Interviewer: The target is endonuclease III from Bacillales, possibly a single domain of it: MDKYRLIELLNNCTELFHKTNSLYQETVNNPKNPSPIVSVYLSEIYTLSEKAKLFLAMNEELAHYEITSLFNFWNDVYFELKEVIGQRDRNTSWLYSKFENYKRQHEIVERMLKDQIQQLN

The starting binder is an antibody Fv: VH: EVQLVQSGAEVKKPGSSVKVSCKASGGSFRRSAISWVRQAPGQGLEWMGVILPMFGTTNYAQKFQGRVTITADESTSTAYMELSSLRSEDTAVYYCARGASIYSGLLYWGQGTLVTVSS VL: NFMLTQPHSVSESPGKTVTISCTRSSGNIRLGPVQWYQQRPGSAPTTVIYEVKKRPSGVPDRFSGSIDSSSNSASLTISGLKTEDEADYYCQSNDFLTKHHVFGGGTKLTVL

Co-folded model of the target and the binder:
Amino acid sequence: MDKYRLIELLNNCTELFHKTNSLYQETVNNPKNPSPIVSVYLSEIYTLSEKAKLFLAMNEELAHYEITSLFNFWNDVYFELKEVIGQRDRNTSWLYSKFENYKRQHEIVERMLKDQIQQLN
Amino acid sequence: EVQLVQSGAEVKKPGSSVKVSCKASGGSFRRSAISWVRQAPGQGLEWMGVILPMFGTTNYAQKFQGRVTITADESTSTAYMELSSLRSEDTAVYYCARGASIYSGLLYWGQGTLVTVSS
Amino acid sequence: NFMLTQPHSVSESPGKTVTISCTRSSGNIRLGPVQWYQQRPGSAPTTVIYEVKKRPSGVPDRFSGSIDSSSNSASLTISGLKTEDEADYYCQSNDFLTKHHVFGGGTKLTVL
Repeated sequence: MDKYRLIELLNNCTELFHKTNSLYQETVNNPKNPSPIVSVYLSEIYTLSEKAKLFLAMNEELAHYEITSLFNFWNDVYFELKEVIGQRDRNTSWLYSKFENYKRQHEIVERMLKDQIQQLN
Repeated sequence: EVQLVQSGAEVKKPGSSVKVSCKASGGSFRRSAISWVRQAPGQGLEWMGVILPMFGTTNYAQKFQGRVTITADESTSTAYMELSSLRSEDTAVYYCARGASIYSGLLYWGQGTLVTVSS
Repeated sequence: NFMLTQPHSVSESPGKTVTISCTRSSGNIRLGPVQWYQQRPGSAPTTVIYEVKKRPSGVPDRFSGSIDSSSNSASLTISGLKTEDEADYYCQSNDFLTKHHVFGGGTKLTVL
């Protein structure tokens, strides 16, 4: 198991989480009149998610079902963010629920990856 | 309670097309991902494709690309699967199914629709 | 572009434990979540395991799922086997990049 590749996976997941959380917070604070810039941020987090998924697909020895579950929960958050930002649903209760699942899973994956990295040195 | 109710059995001639409906109740239809899965007599399950009604986007299994069309009507909470250029090997039970999330497994299944293709 | 291979049939006596395997032909089994479906004759499938080891509400805890990375496979384990468990069982996973669903060929479980 390559320590450098584990660190890169952790960094990808962490960057995705921080950017998604920032967009989530901005969205839930202004659900009825979101700033136009949030559409740009929505595109940014999509790109980050695809980068992280592709990195994992190219480094299959790092794969773990908890990480796959993380990306599935992120997909649910992305789906609900588009709903609210696109003004198809002004109620943020679905978005809140999906983000809580994603946040919890991120904490599990973060701990798991940090533990694996520490065991290598 | 999520329920998926499909249209009734159909008998079709080779070369024709069939359109099967799947009416969803419970949950949010536009937040669903509705897949279509078929099962030929005595055979296993075969995934045909999916629709995401909120975006109108579809993704088809390569085997069915060009012959299958999956659509959705949000106003009636109904998904449709149309299969064209029918052949005898298309005789199967056709299921619609809805997952727990967009990309996860298929938790809720319709009752199935038998389509028989015979001359 | 992978296949999931299951044994064609398995059999076991009531009260015993049976394990059904699901082997992925290419790419790591850990890349996609694994589901298991039960189908009794004449009925629609129902879900007994999703996301490797999770059970939907109403599925008894004698149904369990696991992954073995060394054999690149997933397994469904049914303990305390009952005659009502006699059914066809399908595994399913996703291609991580295309998101296409892939089903195993199915396993007929006979309870003798």

How does it sit?

Designer: Every structure and outcome here is a computed prediction, not a measurement. H: and L: mark the antibody's heavy and light chains, target residues have no prefix, and numbering is sequential along each chain.

The site is mostly helical. H:Arg30 and H:Arg31 pair with acidic target residues, while H:Met54 and H:Phe55 lie against Phe79. The light chain covers a stretch from Lys53 to Phe71.

Interviewer: What about H:phenylalanine 55 to aspartate with H:isoleucine 102 to leucine?

Designer: H:Phe55, in CDR-H2, rests on Phe79 and Lys82; H:Ile102, in CDR-H3, has no consistent contact. The pair is predicted to be beneficial and gives the new working design. H:Asp55 still touches Phe79 and forms a salt bridge with Lys82. That charge pairing plausibly helps, though the replacements cannot be credited separately.

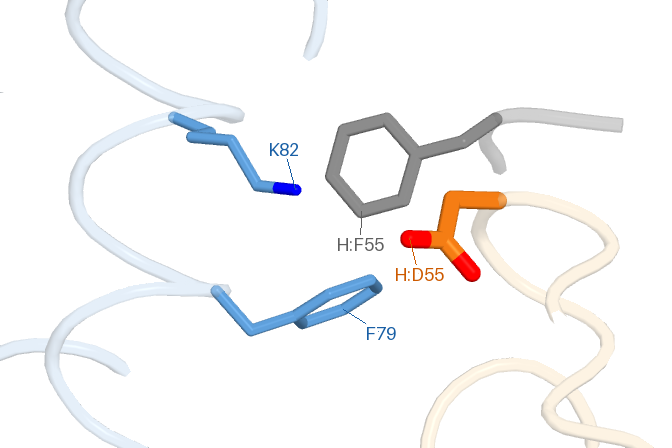
H:phenylalanine 55 to aspartate beside Phe79 and Lys82, with the old side chain gray, the new one orange and target residues blue. Each close-up shows one of several predicted models, with close polar atoms joined by dashes; the discussion ignores those that don't recur across predictions.

Interviewer: And H:arginine 31 to asparagine with H:aspartate 55 to glutamate?

Designer: H:Arg31, in CDR-H1, forms salt bridges with Glu80 and Asp89 and lies against Trp94; H:Asp55 meets Phe79 and Lys82. Predicted binding is greatly reduced, and no reliable placement emerges. Losing the positive charge may matter, but so may the longer acid.

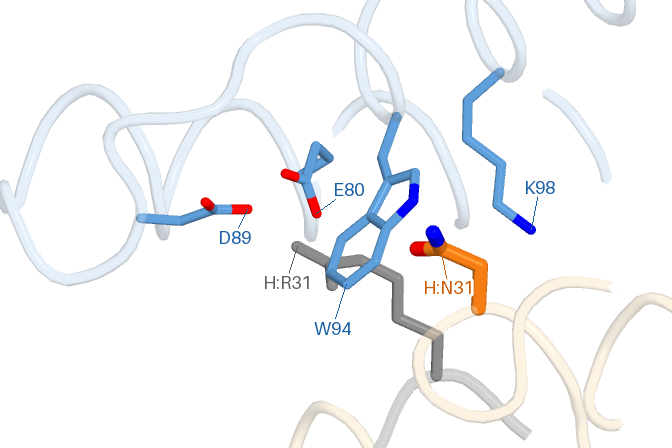
H:arginine 31 to asparagine, with Glu80, Asp89 and Trp94.

Interviewer: What of H:serine 28 to valine with L:phenylalanine 96 to asparagine?

Designer: H:Ser28, in CDR-H1, touches Trp94. L:Phe96, in CDR-L3, nestles among Lys53, Leu56, Ala57, Thr68 and Phe71. This is expected to hurt badly. The complex is too uncertain to read contacts from, but a small amide probably suits that largely nonpolar patch poorly.

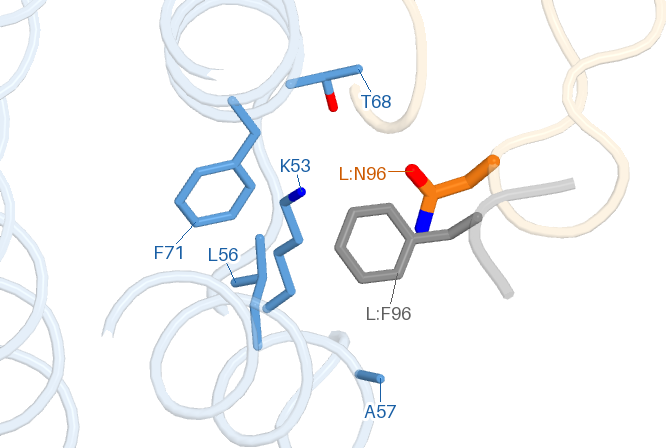
L:phenylalanine 96 to asparagine, with Leu56, Ala57 and Phe71.

Interviewer: How does L:asparagine 94 to glutamine fare?

Designer: This CDR-L3 residue has no lasting contact with the target. The replacement is predicted to improve binding and joins the working design. The glutamine makes no stable contact either, but L:Lys99 gains a hydrogen bond to Asn72, and H:Tyr103 meets Phe79 as H:Asp55 leaves it. The effect seems indirect, perhaps through loop shape.

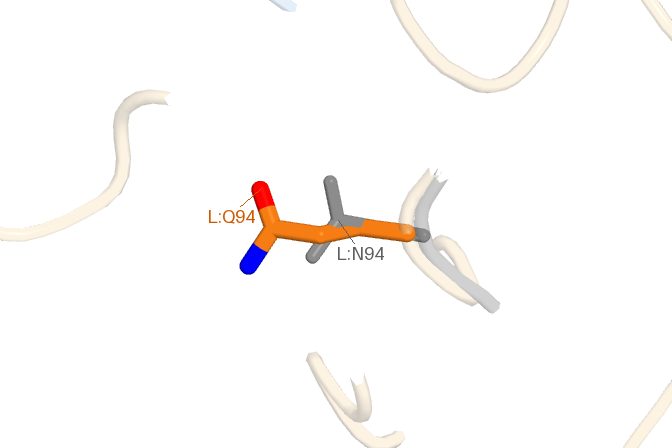
L:asparagine 94 to glutamine, with no target residue near enough to show.

Interviewer: And H:serine 101 to asparagine with H:tyrosine 103 to serine?

Designer: Both are in CDR-H3, where H:Ser101 grazes Asp76 and H:Tyr103 lies across Asn72, Asn75 and Phe79. Predicted binding is improved, and both enter the working design. H:Asn101 hydrogen-bonds to Asp76, and H:Ser103 to Asn72 in place of L:Lys99, while H:Asp55 returns to Phe79. Compact hydrogen-bonding side chains appear to suit this polar stretch.

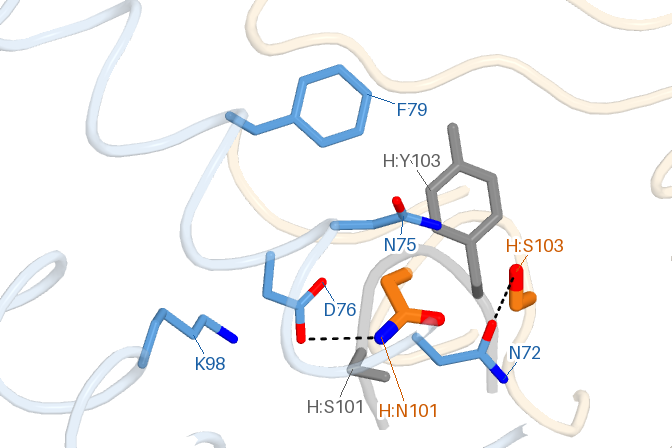
H:serine 101 to asparagine and H:tyrosine 103 to serine, with Asn72, Asn75, Asp76 and Phe79.

Interviewer: What about L:lysine 53 to tyrosine with L:phenylalanine 96 to glutamate?

Designer: L:Lys53, in CDR-L2, only brushes Tyr65, while L:Phe96 covers the patch around Leu56 and Phe71. The design is predicted to be strongly deleterious. L:Tyr53 hydrogen-bonds to Glu66, but L:Glu96 makes no lasting contact, and the H:Asp55 salt bridge goes. The cost of burying a charge is a likely contributor.

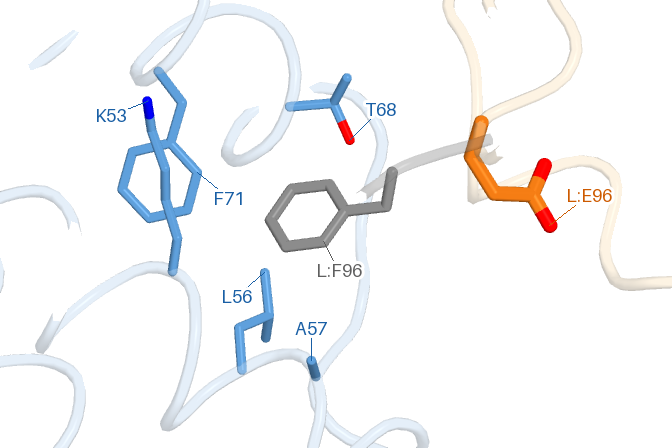
L:phenylalanine 96 to glutamate, with Lys53, Leu56 and Phe71.

Interviewer: And L:asparagine 28 to glutamate with L:arginine 30 to lysine?

Designer: In CDR-L1, L:Asn28 hydrogen-bonds with Glu60, and L:Arg30 with the backbone of Glu61, Ala63 and Tyr65. Predicted binding is essentially unchanged, so the working design stays. The bonds made by the loop's own backbone survive, and the lysine still reaches Glu61, which may explain the tolerance.

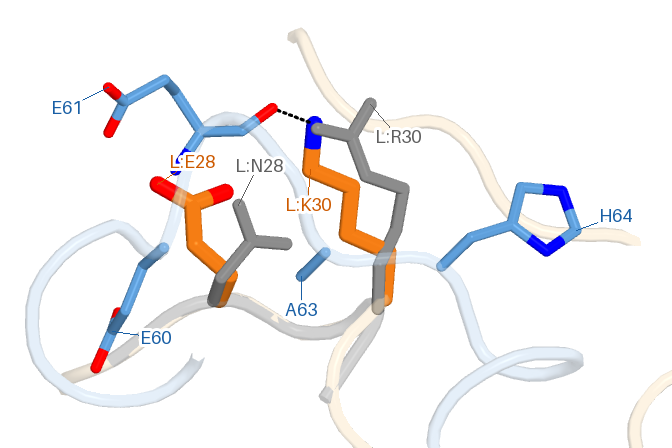
L:asparagine 28 to glutamate and L:arginine 30 to lysine, with Glu60, Glu61, Ala63 and His64.

Interviewer: What does H:serine 28 to tyrosine do?

Designer: The serine sits against Trp94. The replacement is predicted to be neutral and is not kept. Tyrosine touches the same residue, so its ring apparently adds little.

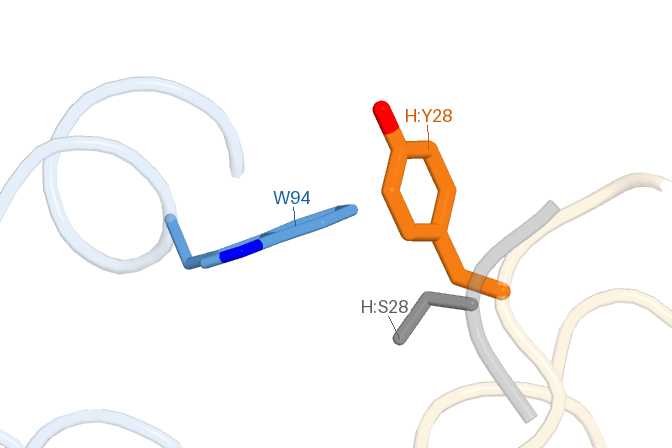
H:serine 28 to tyrosine, beside Trp94.

Interviewer: How about H:methionine 54 to histidine with L:phenylalanine 96 to glutamate?

Designer: H:Met54, in CDR-H2, contacts Phe79 and Glu83, and L:Phe96 occupies its nonpolar patch. Together the replacements are predicted to impair binding severely. Histidine keeps only Phe79, glutamate again finds no partner, and the salt bridge to Lys82 disappears. Because both designs with this glutamate fare alike, it is the stronger suspect.

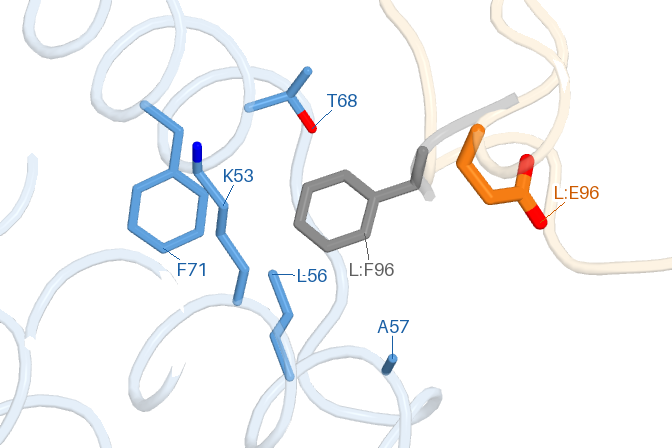
L:phenylalanine 96 to glutamate, with Ala57, Thr68 and Phe71.

Interviewer: And H:arginine 31 to lysine with L:phenylalanine 96 to leucine?

Designer: The arginine engages Glu80, Asp89 and Trp94; the ring reaches from Leu56 and Ala57 across to Phe71. Predicted binding is sharply reduced. Lysine retains the salt bridges and Trp94, whereas leucine touches only Ala57. That suggests being hydrophobic is insufficient here without the ring's size and shape.

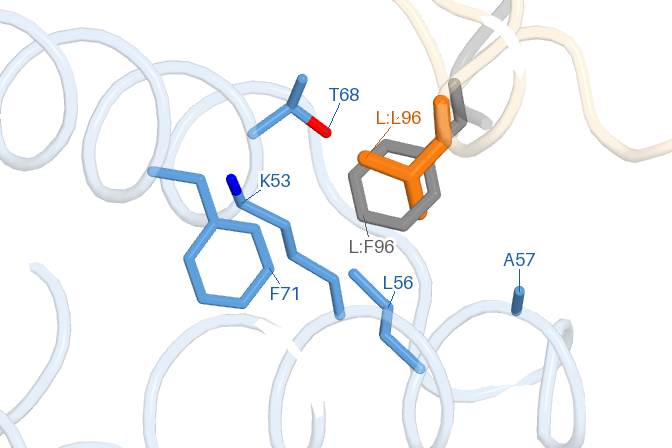
L:phenylalanine 96 to leucine, with Leu56, Ala57 and Phe71.

Interviewer: What of H:arginine 31 to leucine with L:phenylalanine 96 to valine?

Designer: The same contacts are at stake, around Glu80 and around Phe71. This is predicted to be highly deleterious, leaving no trustworthy arrangement to inspect. Leucine cannot form salt bridges and valine has little reach, so either could contribute.

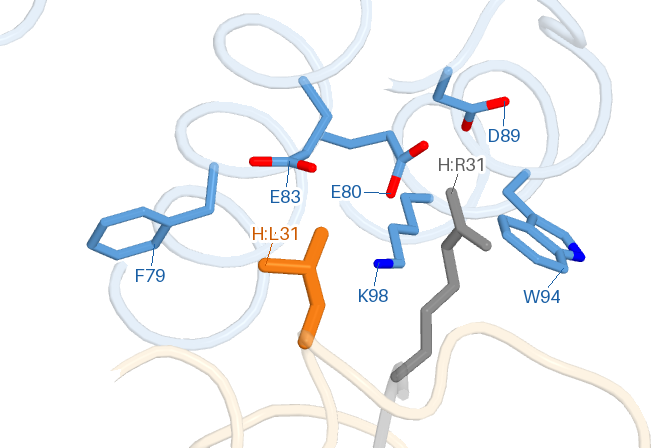
H:arginine 31 to leucine, with Glu80, Asp89 and Trp94.

Interviewer: And L:glycine 27 to alanine with L:phenylalanine 96 to methionine?

Designer: L:Gly27, in CDR-L1, skims Glu60, and L:Phe96 spans its patch. The pair is expected to hurt greatly. Alanine skims Glu60 too, but methionine holds only Leu56 and Ala57, and H:Asp55 loses its contacts. A flexible chain seems a poor substitute for a flat ring.

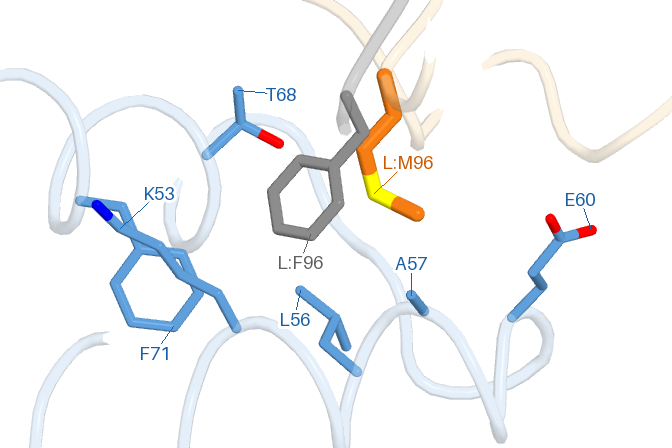
L:phenylalanine 96 to methionine, with Leu56, Ala57, Thr68 and Phe71.

Interviewer: What happens with H:arginine 30 to phenylalanine?

Designer: This CDR-H1 arginine forms a salt bridge with Glu83. The replacement is predicted to impair binding. Phenylalanine hardly reaches Glu83, and H:Asp55 slips off Phe79. With nothing else replaced, the lost charge pair is the likeliest cause.

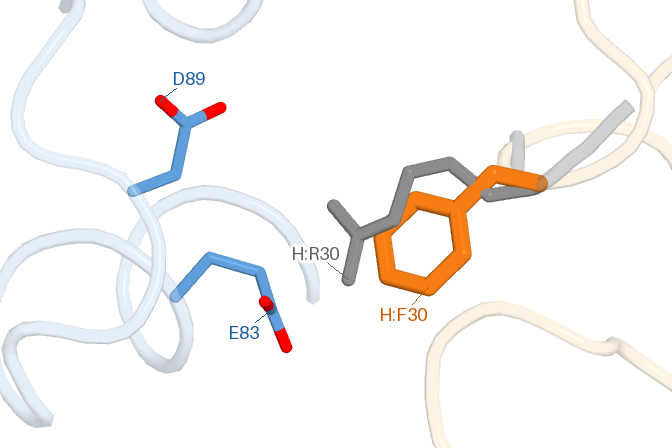
H:arginine 30 to phenylalanine, with Glu83 and Asp89.

Interviewer: How about H:asparagine 101 to aspartate with L:phenylalanine 96 to proline?

Designer: H:Asn101 hydrogen-bonds to Asp76, and L:Phe96 lies against Phe71 and its neighbors. Predicted binding is greatly reduced. Aspartate puts a negative charge beside Asp76, proline has no stable contact, and the antibody shifts. Repulsion and lost packing could both contribute.

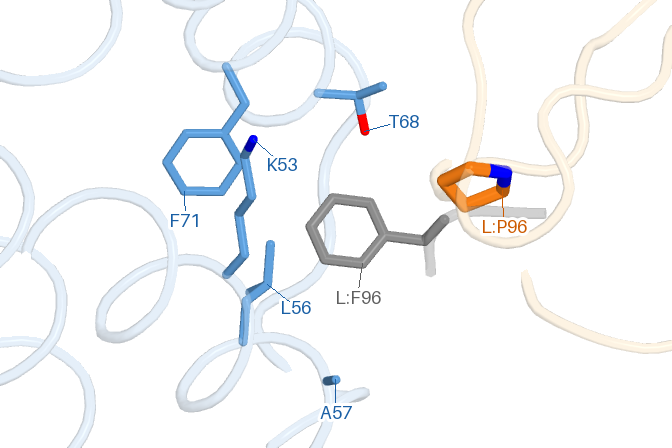
L:phenylalanine 96 to proline, with Leu56, Ala57 and Phe71.

Interviewer: And L:leucine 31 to tyrosine?

Designer: This CDR-L1 leucine touches Leu56, Glu60 and Ala63, and its backbone hydrogen-bonds to Thr68. The replacement is predicted to be neutral and is not adopted. Tyrosine keeps only Ala63 as the antibody moves. New contacts, L:Ile67 on Tyr65 and H:Arg31 on Phe79, may offset the losses.

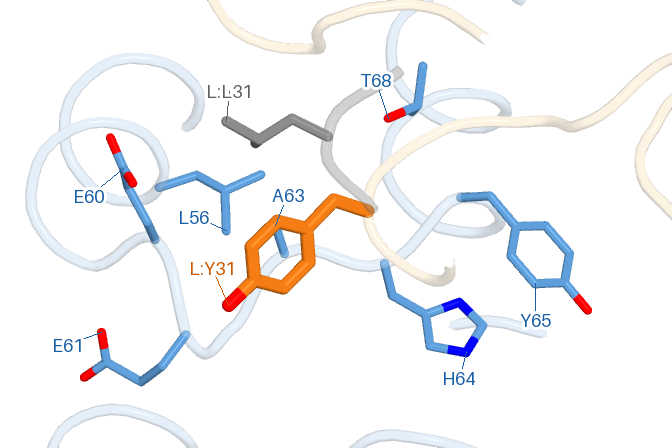
L:leucine 31 to tyrosine, with Leu56, Glu60, Ala63 and Thr68.

Interviewer: What about H:serine 103 to arginine with L:phenylalanine 96 to tryptophan?

Designer: The serine hydrogen-bonds to Asn72, and the phenylalanine fills the patch by Phe71. The design is predicted to be deleterious. Tryptophan keeps all the ring's partners, while arginine reaches Glu66, Phe73 and Gln105 instead of Asn72, and CDR-H2 loses contacts around Phe79. The added bulk of either residue may disturb the heavy chain's fit.

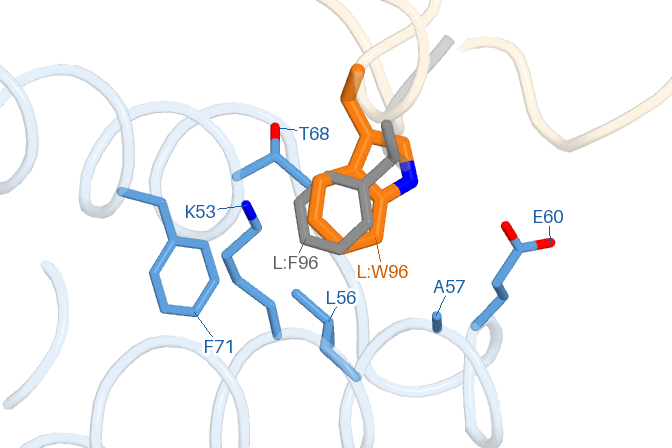
L:phenylalanine 96 to tryptophan, with Lys53, Leu56, Ala57, Thr68 and Phe71.

Interviewer: And H:serine 28 to lysine with L:leucine 31 to asparagine?

Designer: The serine touches Trp94; the leucine meets Leu56, Glu60, Ala63 and Thr68. This is expected to hurt. Lysine keeps Trp94, asparagine keeps Ala63 and the backbone bond to Thr68, and the antibody shifts, loosening CDR-H2. L:Tyr31 brought similar losses without a penalty, so the contacts do not fully explain this.

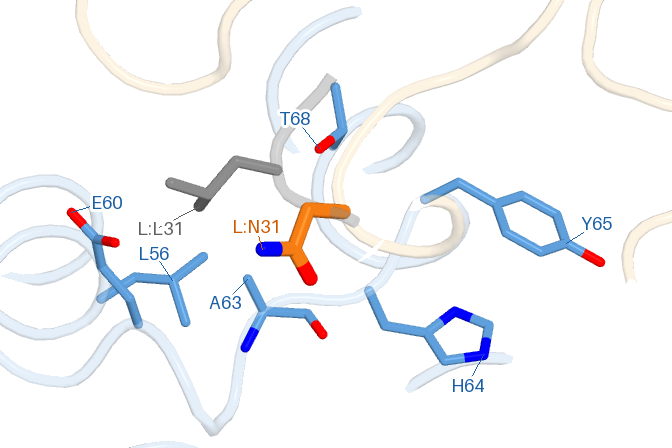
L:leucine 31 to asparagine, with Leu56, Glu60, Ala63 and Thr68.

Interviewer: Which design is best overall?

Designer: The working design carrying H:Asp55, H:Asn101, H:Leu102, H:Ser103 and L:Gln94: VH: EVQLVQSGAEVKKPGSSVKVSCKASGGSFRRSAISWVRQAPGQGLEWMGVILPMDGTTNYAQKFQGRVTITADESTSTAYMELSSLRSEDTAVYYCARGANLSSGLLYWGQGTLVTVSS VL: NFMLTQPHSVSESPGKTVTISCTRSSGNIRLGPVQWYQQRPGSAPTTVIYEVKKRPSGVPDRFSGSIDSSSNSASLTISGLKTEDEADYYCQSQDFLTKHHVFGGGTKLTVL

Its predicted binding is greatly improved over the start, and its interface is modelled with moderate confidence.

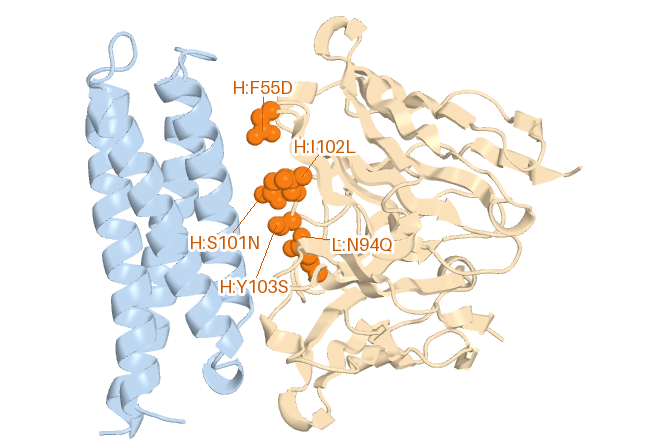
The whole final complex, with the target pale blue, the binder pale orange and side chains that differ from the start as orange spheres.

Interviewer: What does this target want from a binder?

Designer: The predictions favor an aromatic ring, L:Phe96, on the patch around Leu56, Ala57 and Phe71. They favor positive charges, H:Arg30 facing Glu83 and H:Arg31 facing Glu80 and Asp89. The cases for L:Phe96 and H:Arg31 are inferred, since neither is replaced alone.

Around Phe79 they favor nonpolar side chains, H:Leu52, H:Met54 and H:Leu102, with the short acid H:Asp55 next to Lys82. Facing Asp76 and Asn72, they favor the small, uncharged H:Asn101 and H:Ser103. L:Gln94 seems to help indirectly, while H:Ser28 and CDR-L1 tolerate some replacements without gain.

They argue against removing the CDR-H1 charges or trading L:Phe96 for a nonaromatic residue and, less certainly, against an acid beside Asp76 or a long, charged side chain in place of H:Ser103.